The surface covered by this nanobody lay on a putative zinc ribbon domain-containing protein from the candidate division Zixibacteria. It combined the short strands and loops near the target's N-terminus with a helix near its C-terminus.

Target sequence: MPTSICKACARLMKEKEDFPRGNFDSDYCASCVDHKGNLKPRDIIRVNMIRYRVNNTGVSEEEAAEIVDNLMRSLPAWNKPKTPTT

Starting nanobody: QVQLVETGGGLVQAGGSLRLSCVASGGLSSNLFVGWFRQAPGKERDFVAGILIAFGMTYYQDSVKGRFTISRDNAKNTVYLQMNSLKPEDTAVYYCKAMNLSGSRRSGDGNVWGRGTLVTVSS

Modelled complex:
Amino acid sequence: MPTSICKACARLMKEKEDFPRGNFDSDYCASCVDHKGNLKPRDIIRVNMIRYRVNNTGVSEEEAAEIVDNLMRSLPAWNKPKTPTT
Amino acid sequence: QVQLVETGGGLVQAGGSLRLSCVASGGLSSNLFVGWFRQAPGKERDFVAGILIAFGMTYYQDSVKGRFTISRDNAKNTVYLQMNSLKPEDTAVYYCKAMNLSGSRRSGDGNVWGRGTLVTVSS
């Protein structure tokens, strides 16, 4: 089984169910794409990441939001290279 | 491009410990994900543990949680895998892999593997 990191939420993708529609070449996990395979809006993914951290670590929503915002800035889905100035 | 060298493999009795090192010549740049994978005879290469270099965020396969710890030392360009409470089923060649998160390339393309280090756990 291939192993990857979701470029939108940093979730580990190691099981078939982690890949959308079984596409092992996907840059994103199944939780980050809609039923058509399109990447969900950033705000939706952000809210889900915050909820997950609150539920699983017990940190405050405010602390979780700070962690999530910092993480998302470093991820390729949201930290795209600037368009070249040509 | 980064080049990876694993060290620290060897023979150890069940219940014992080993620490693997993965040295990244060319540097541990902040856009890397570094992972340890293992391959037992006749099996595919399986994920063990990983770390996002920029964030220090760690990942573990369920079968090694609580026994293995991945860490990094950015000054030494090194990622470590501390393996405790080793079992015979942990016997494998352990590989270090670096994945550059700045591109959309995945397995096999733009990724770098080390040569591997053998870990043998005797019962």

All structures and statements about binding here came from computation, not experiment. Residues are numbered sequentially along each chain, without an antibody numbering scheme. Each mutant carried one swap in the nanobody and was compared with the template, the best design up to that point.

The series began with Tyr59Phe in CDR2, where the tyrosine rested against the target's Ile5 and Leu12 and hydrogen-bonded to the backbone of Ala10. Binding dropped sharply, per the model. The mutant could not be placed on the target with confidence. Phenylalanine lacks only the hydroxyl, which suggested that the bond to Ala10 helped to fix the ring in position.

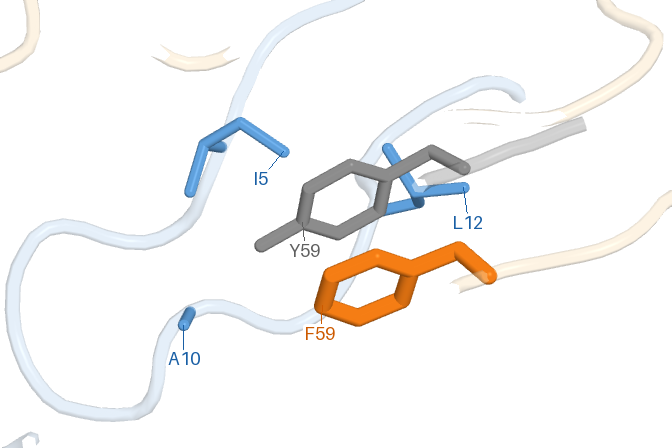
Tyr59Phe beside Ile5, Ala10 and Leu12, with the old side chain gray, the new one orange and the target's residues blue. In every panel, a dashed line is a polar contact in that particular model; the text counts only contacts that most of the models share.

Phe55Leu altered a CDR2 residue lying against Asn70 and Leu71 of the target's helix. The predicted outcome for engagement of the target was essentially no change. Leucine kept both contacts, so an aromatic ring was apparently unnecessary there.

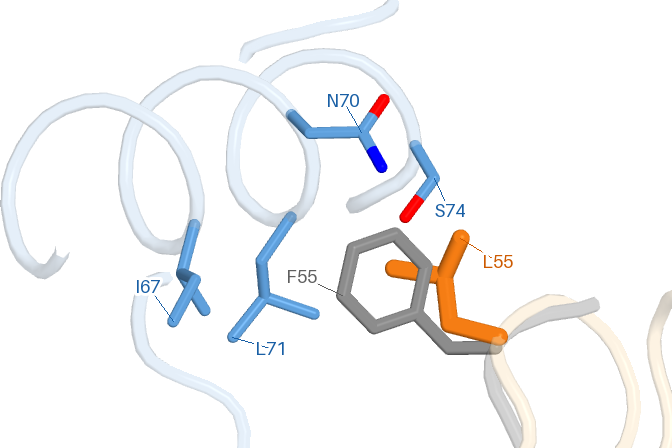
Phe55Leu with the target's Ile67, Asn70, Leu71 and Ser74.

In CDR3, Ser104Asp replaced a serine that only grazed the target's Lys7. Computed affinity stood level with that of the template. The aspartate found no lasting partner, although a lysine might have complemented its charge.

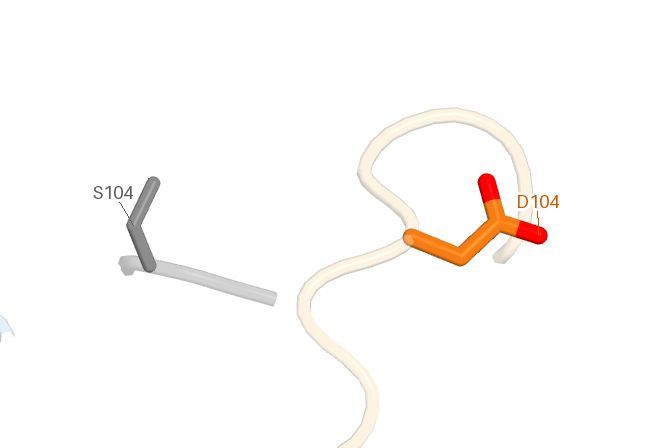
Ser104Asp, with the old binder overlaid on the new pose and no target residue near enough to draw.

Ser102Arg lengthened another CDR3 serine, one with no persistent contact with the target. The swap seemed to enhance predicted affinity, and this mutant became the template. The arginine lay against the target's Pro76 and Asn79 and hydrogen-bonded to the Asn79 backbone. Elsewhere, the nanobody's Met99 came to rest on Ser4, while Gly103 lost a backbone bond to Lys7. The gain probably came from reach, since arginine could carry both a packing surface and a hydrogen-bond donor to the loop beyond the helix.

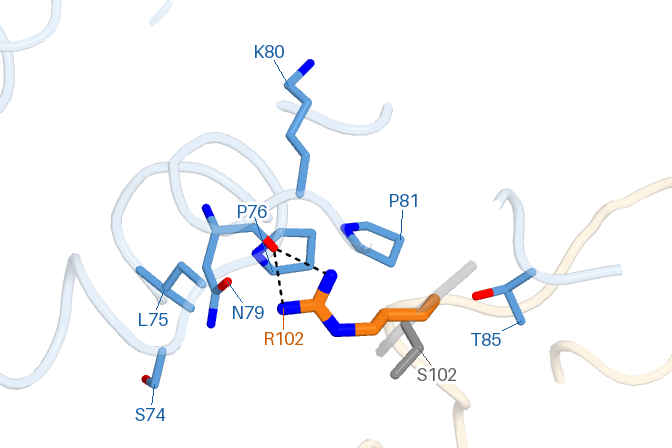
Ser102Arg with the target's Ser74, Leu75, Pro76, Asn79, Lys80, Pro81 and Thr85.

Leu52Ala shortened a CDR2 leucine that brushed the target's Ala10 and Leu71. Modelled binding fell. Alanine made no regular contact, the nanobody's Phe55 shifted from Asn70 to Ser74, and its Leu101 lost a backbone bond to Lys7. Despite its light contacts, the leucine may have filled space that kept neighbouring residues in register.

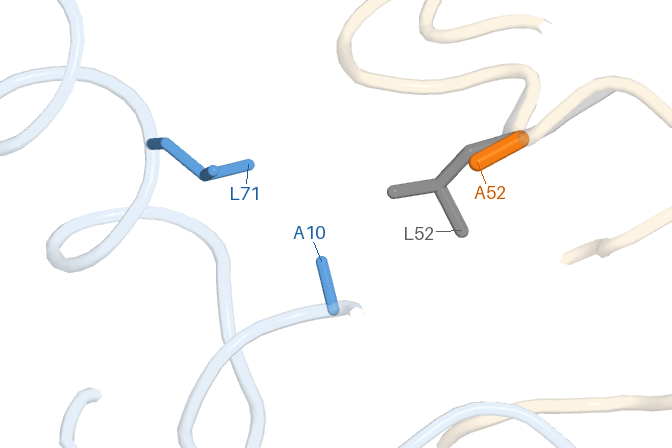
Leu52Ala with the target's Ala10 and Leu71.

Phe33Thr changed the CDR1 ring that sat on the target's Ile5. For engagement of the target, the computed result was a loss. Threonine scarcely reached Ile5, and the nanobody's Met99 no longer lay against Ser4. A small, partly polar side chain was presumably poor cover for the hydrophobic isoleucine.

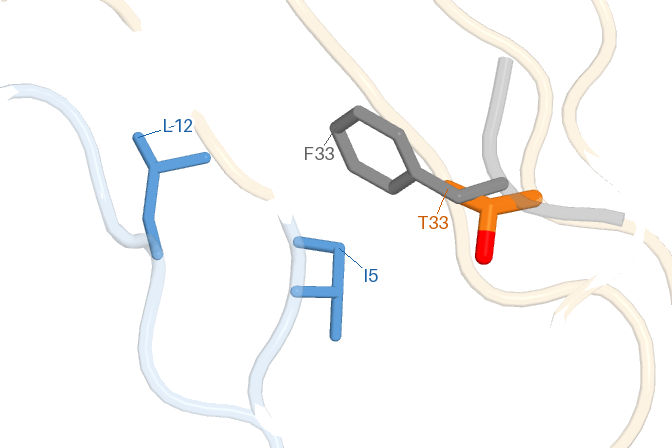
Phe33Thr with the target's Ile5 and Leu12.

Phe55Val returned to the ring lying against the target's Asn70 and Leu71. Predicted affinity stood above that of the template, and the swap was carried forward alongside Arg102. Valine touched only Leu71, while the nanobody's Leu101 gained a contact with Pro76. Since leucine had made no difference here, the more compact valine may have allowed the nanobody to settle better against this end of the site.

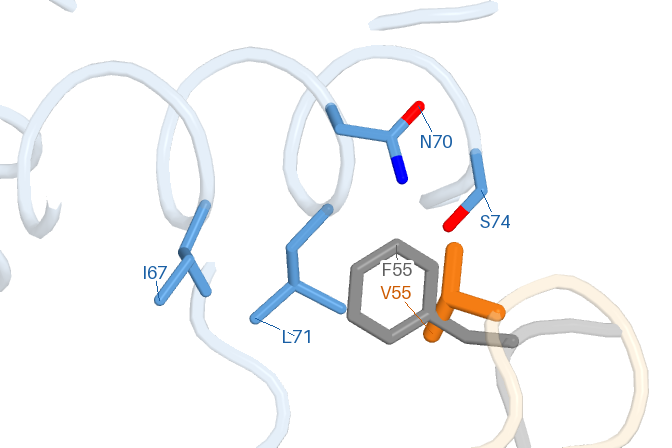
Phe55Val with the target's Ile67, Asn70, Leu71 and Ser74.

Arg105Ile removed a CDR3 charge that formed a salt bridge with the target's Asp27 but also lay close to the positive Lys7. This appeared to leave modelled affinity intact, and the arginine was retained. Isoleucine skimmed Ser4, Lys7 and Asp25 to Asp27, and the nanobody's Val55 lost its contact with Leu71. Losing an attraction and a repulsion together may have roughly cancelled out.

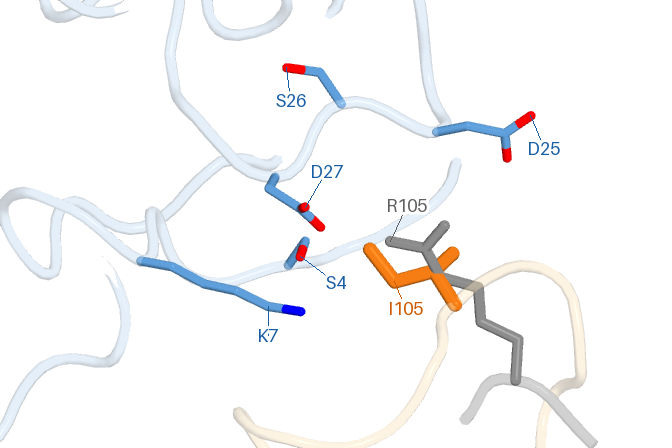
Arg105Ile, with the old binder overlaid on the new pose, beside the target's Ser4, Lys7, Asp25, Ser26 and Asp27.

Arg106Ser concerned the adjacent arginine, which had touched the target's Asp25 in the starting design but had no stable contact in the template. Binding held steady in the model. Serine likewise stayed clear of the target, while the nanobody's Arg105 came against Asp25. Position 106 seemed to contribute little by this stage.

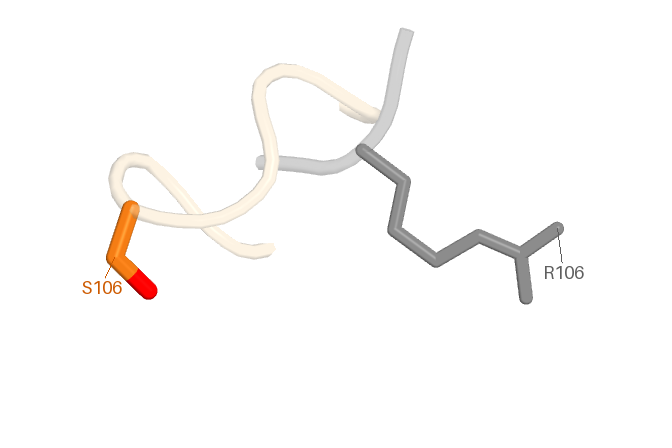
Arg106Ser, with the old binder overlaid on the new pose and no target residue within drawing range.

Gly103Ile added a side chain at a CDR3 position that no longer touched the target consistently. The expected effect on engagement was negligible, and the template stayed as it was. Ile103 bonded to Lys7 through its backbone, and the nanobody's Arg105 gained a contact with Ser4 and a backbone bond to Asp27, but Val55 left Leu71. Gains in one region were perhaps offset in the other.

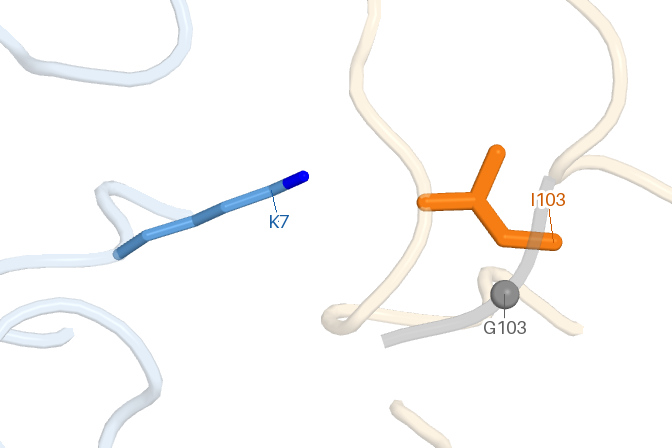
Gly103Ile with the target's Lys7.

Val55Ser put a small polar residue in place of the valine resting on the target's Leu71. Computed affinity lay below that of the template. Serine made only glancing contact with Leu71 and Ser74, and a new hydrogen bond from the nanobody's Arg105 to the Asp25 backbone did not compensate. Small size alone was apparently insufficient, and the position also needed a nonpolar surface.

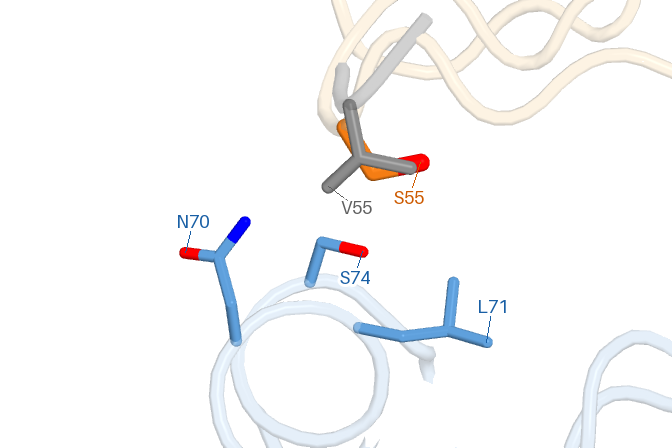
Val55Ser with the target's Asn70, Leu71 and Ser74.

Val55His exchanged the same Leu71-facing valine for a polar ring. The swap seemed to diminish predicted affinity. Histidine lay against Asn70 and Leu71, as phenylalanine and leucine had, and Arg105 again bonded to the Asp25 backbone. Reaching Asn70 thus brought no evident advantage, consistent with a preference for a compact hydrophobic group.

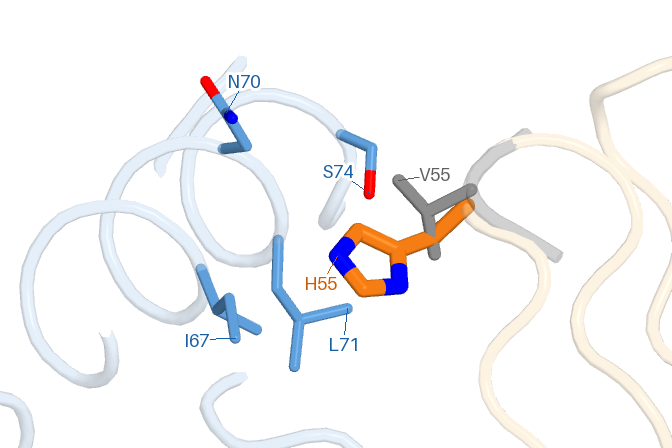
Val55His with the target's Ile67, Asn70, Leu71 and Ser74.

Phe33Gln offered a flexible amide in place of the ring on the target's Ile5. Binding declined according to the model. The nanobody adopted a different pose, in which the glutamine hydrogen-bonded to the target's Arg53. Taken with the threonine mutant, this suggested that a large nonpolar face on Ile5 helped to hold the original arrangement.

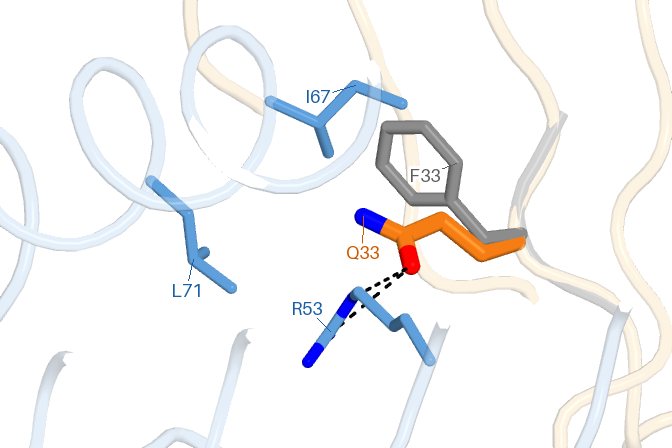
Phe33Gln, with the old binder overlaid on the new pose, beside the target's Arg53, Ile67 and Leu71.

Ala54Met extended a CDR2 residue that just reached the target's Ser74. The modelled outcome for engagement was no real change, and the swap was not kept. Methionine lay against Ser74 and Leu75, and the nanobody's Lys97 gained a hydrogen bond to the Thr3 backbone. The contacts did not explain why these additions brought no benefit.

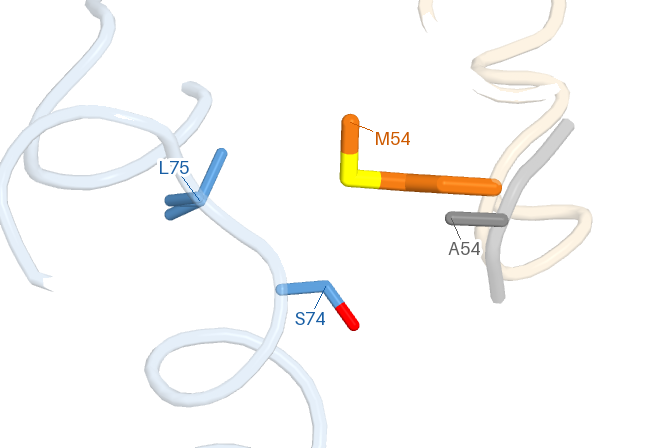
Ala54Met with the target's Ser74 and Leu75.

Leu52Asn substituted a polar side chain of similar size for the leucine, which now lightly touched the target's Ala10, Leu71 and Leu75. Predicted affinity stood far below that of the template. No reliable pose emerged. An amide among three nonpolar residues would probably shed water without finding a hydrogen-bond partner, which could make it more costly than the gap left by alanine.

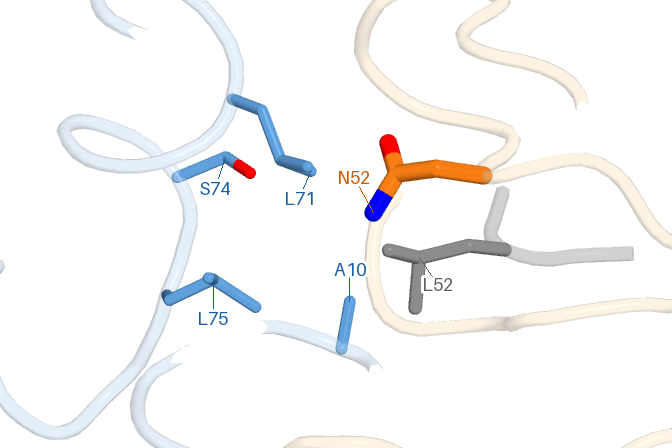
Leu52Asn with the target's Ala10, Leu71, Ser74 and Leu75.

Leu101Tyr enlarged the CDR3 leucine that spanned the target's Ile5 and Pro76. It appeared to reduce computed affinity greatly. Tyrosine kept the contact with Ile5 but lost Pro76. Its long, rigid ring was probably ill suited to the junction of the two target segments.

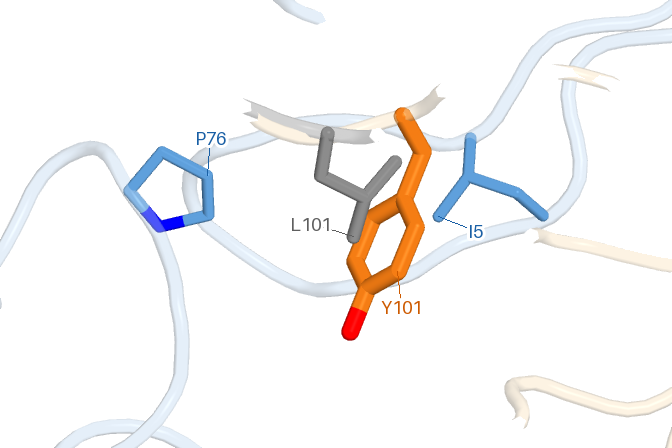
Leu101Tyr with the target's Ile5 and Pro76.

Leu52Ile moved the branch point of the side chain that brushed the target's Ala10, Leu71 and Leu75. Binding dropped, by the model's estimate. Isoleucine still grazed Ala10 and Leu71 but missed Leu75. Alongside the alanine and asparagine mutants, this implied that leucine's shape mattered as well as its hydrophobicity.

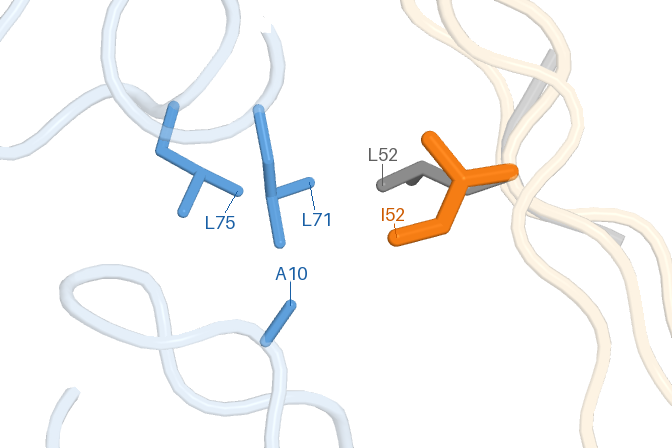
Leu52Ile with the target's Ala10, Leu71 and Leu75.

Met99Trp introduced a bulky ring at the base of CDR3, where methionine lay against the target's Ser4. The predicted consequence for engagement was a loss. Tryptophan rested on Thr3 instead, and the nanobody's Leu101 parted from Pro76. The added bulk may have displaced the loop from its seat.

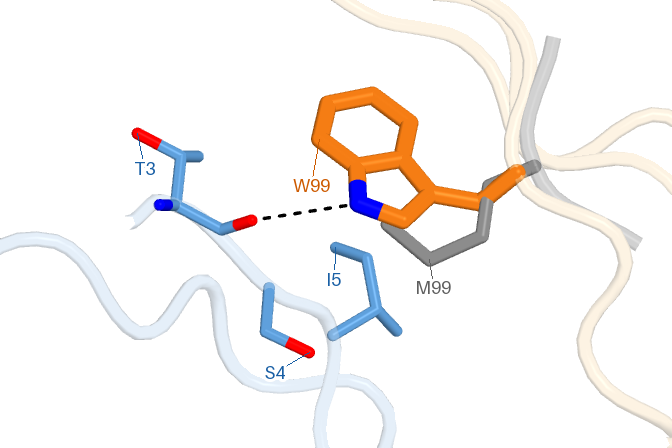
Met99Trp with the target's Thr3, Ser4 and Ile5.

Tyr59Arg replaced the tyrosine that covered the target's Ile5 and Leu12 and bonded to the Ala10 backbone. Modelled affinity lay far beneath that of the template. Arginine preserved the hydrogen bond but lost both hydrophobic contacts. Phenylalanine had offered the ring without the donor and arginine the donor without the ring, so the site appeared to require both.

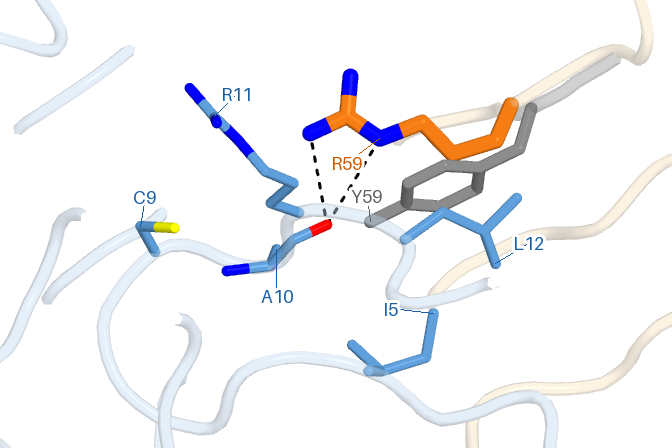
Tyr59Arg with the target's Ile5, Cys9, Ala10, Arg11 and Leu12.

The best design overall carried two swaps, Ser102Arg and Phe55Val. It was predicted to bind far better than the starting nanobody, although its modelled interface was only moderately certain.

Final nanobody: QVQLVETGGGLVQAGGSLRLSCVASGGLSSNLFVGWFRQAPGKERDFVAGILIAVGMTYYQDSVKGRFTISRDNAKNTVYLQMNSLKPEDTAVYYCKAMNLRGSRRSGDGNVWGRGTLVTVSS

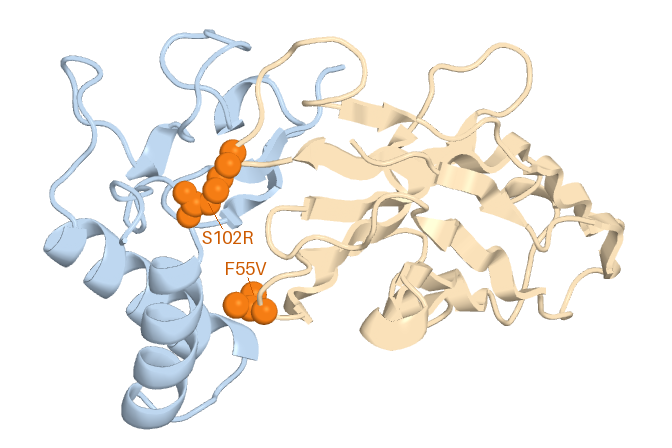
The final complex, with the target pale blue, the nanobody pale orange and the side chains that differ from the start as orange spheres.

Taken together, the predictions favoured a binder that covered the target's Ile5 and Leu12 with nonpolar side chains and extended to Leu71 and Pro76. The preferred arrangement had tyrosine at nanobody position 59 to combine packing with a bond to the Ala10 backbone, phenylalanine at 33 on Ile5, and leucine at 101 bridging Ile5 and Pro76. Facing the helix, it had leucine at 52 and a compact hydrophobic valine at 55, while a long donor, arginine at 102, reached the Asn79 backbone. Phe37, Phe47 and Met57 of the nanobody added packing but were never varied, and the swaps at 54 and from 103 to 106 made little difference. The models argued against polar residues at 33, 52 and 55, a shorter or differently branched side chain at 52, large rings at 99 and 101, and the loss of either the ring or the hydroxyl of Tyr59.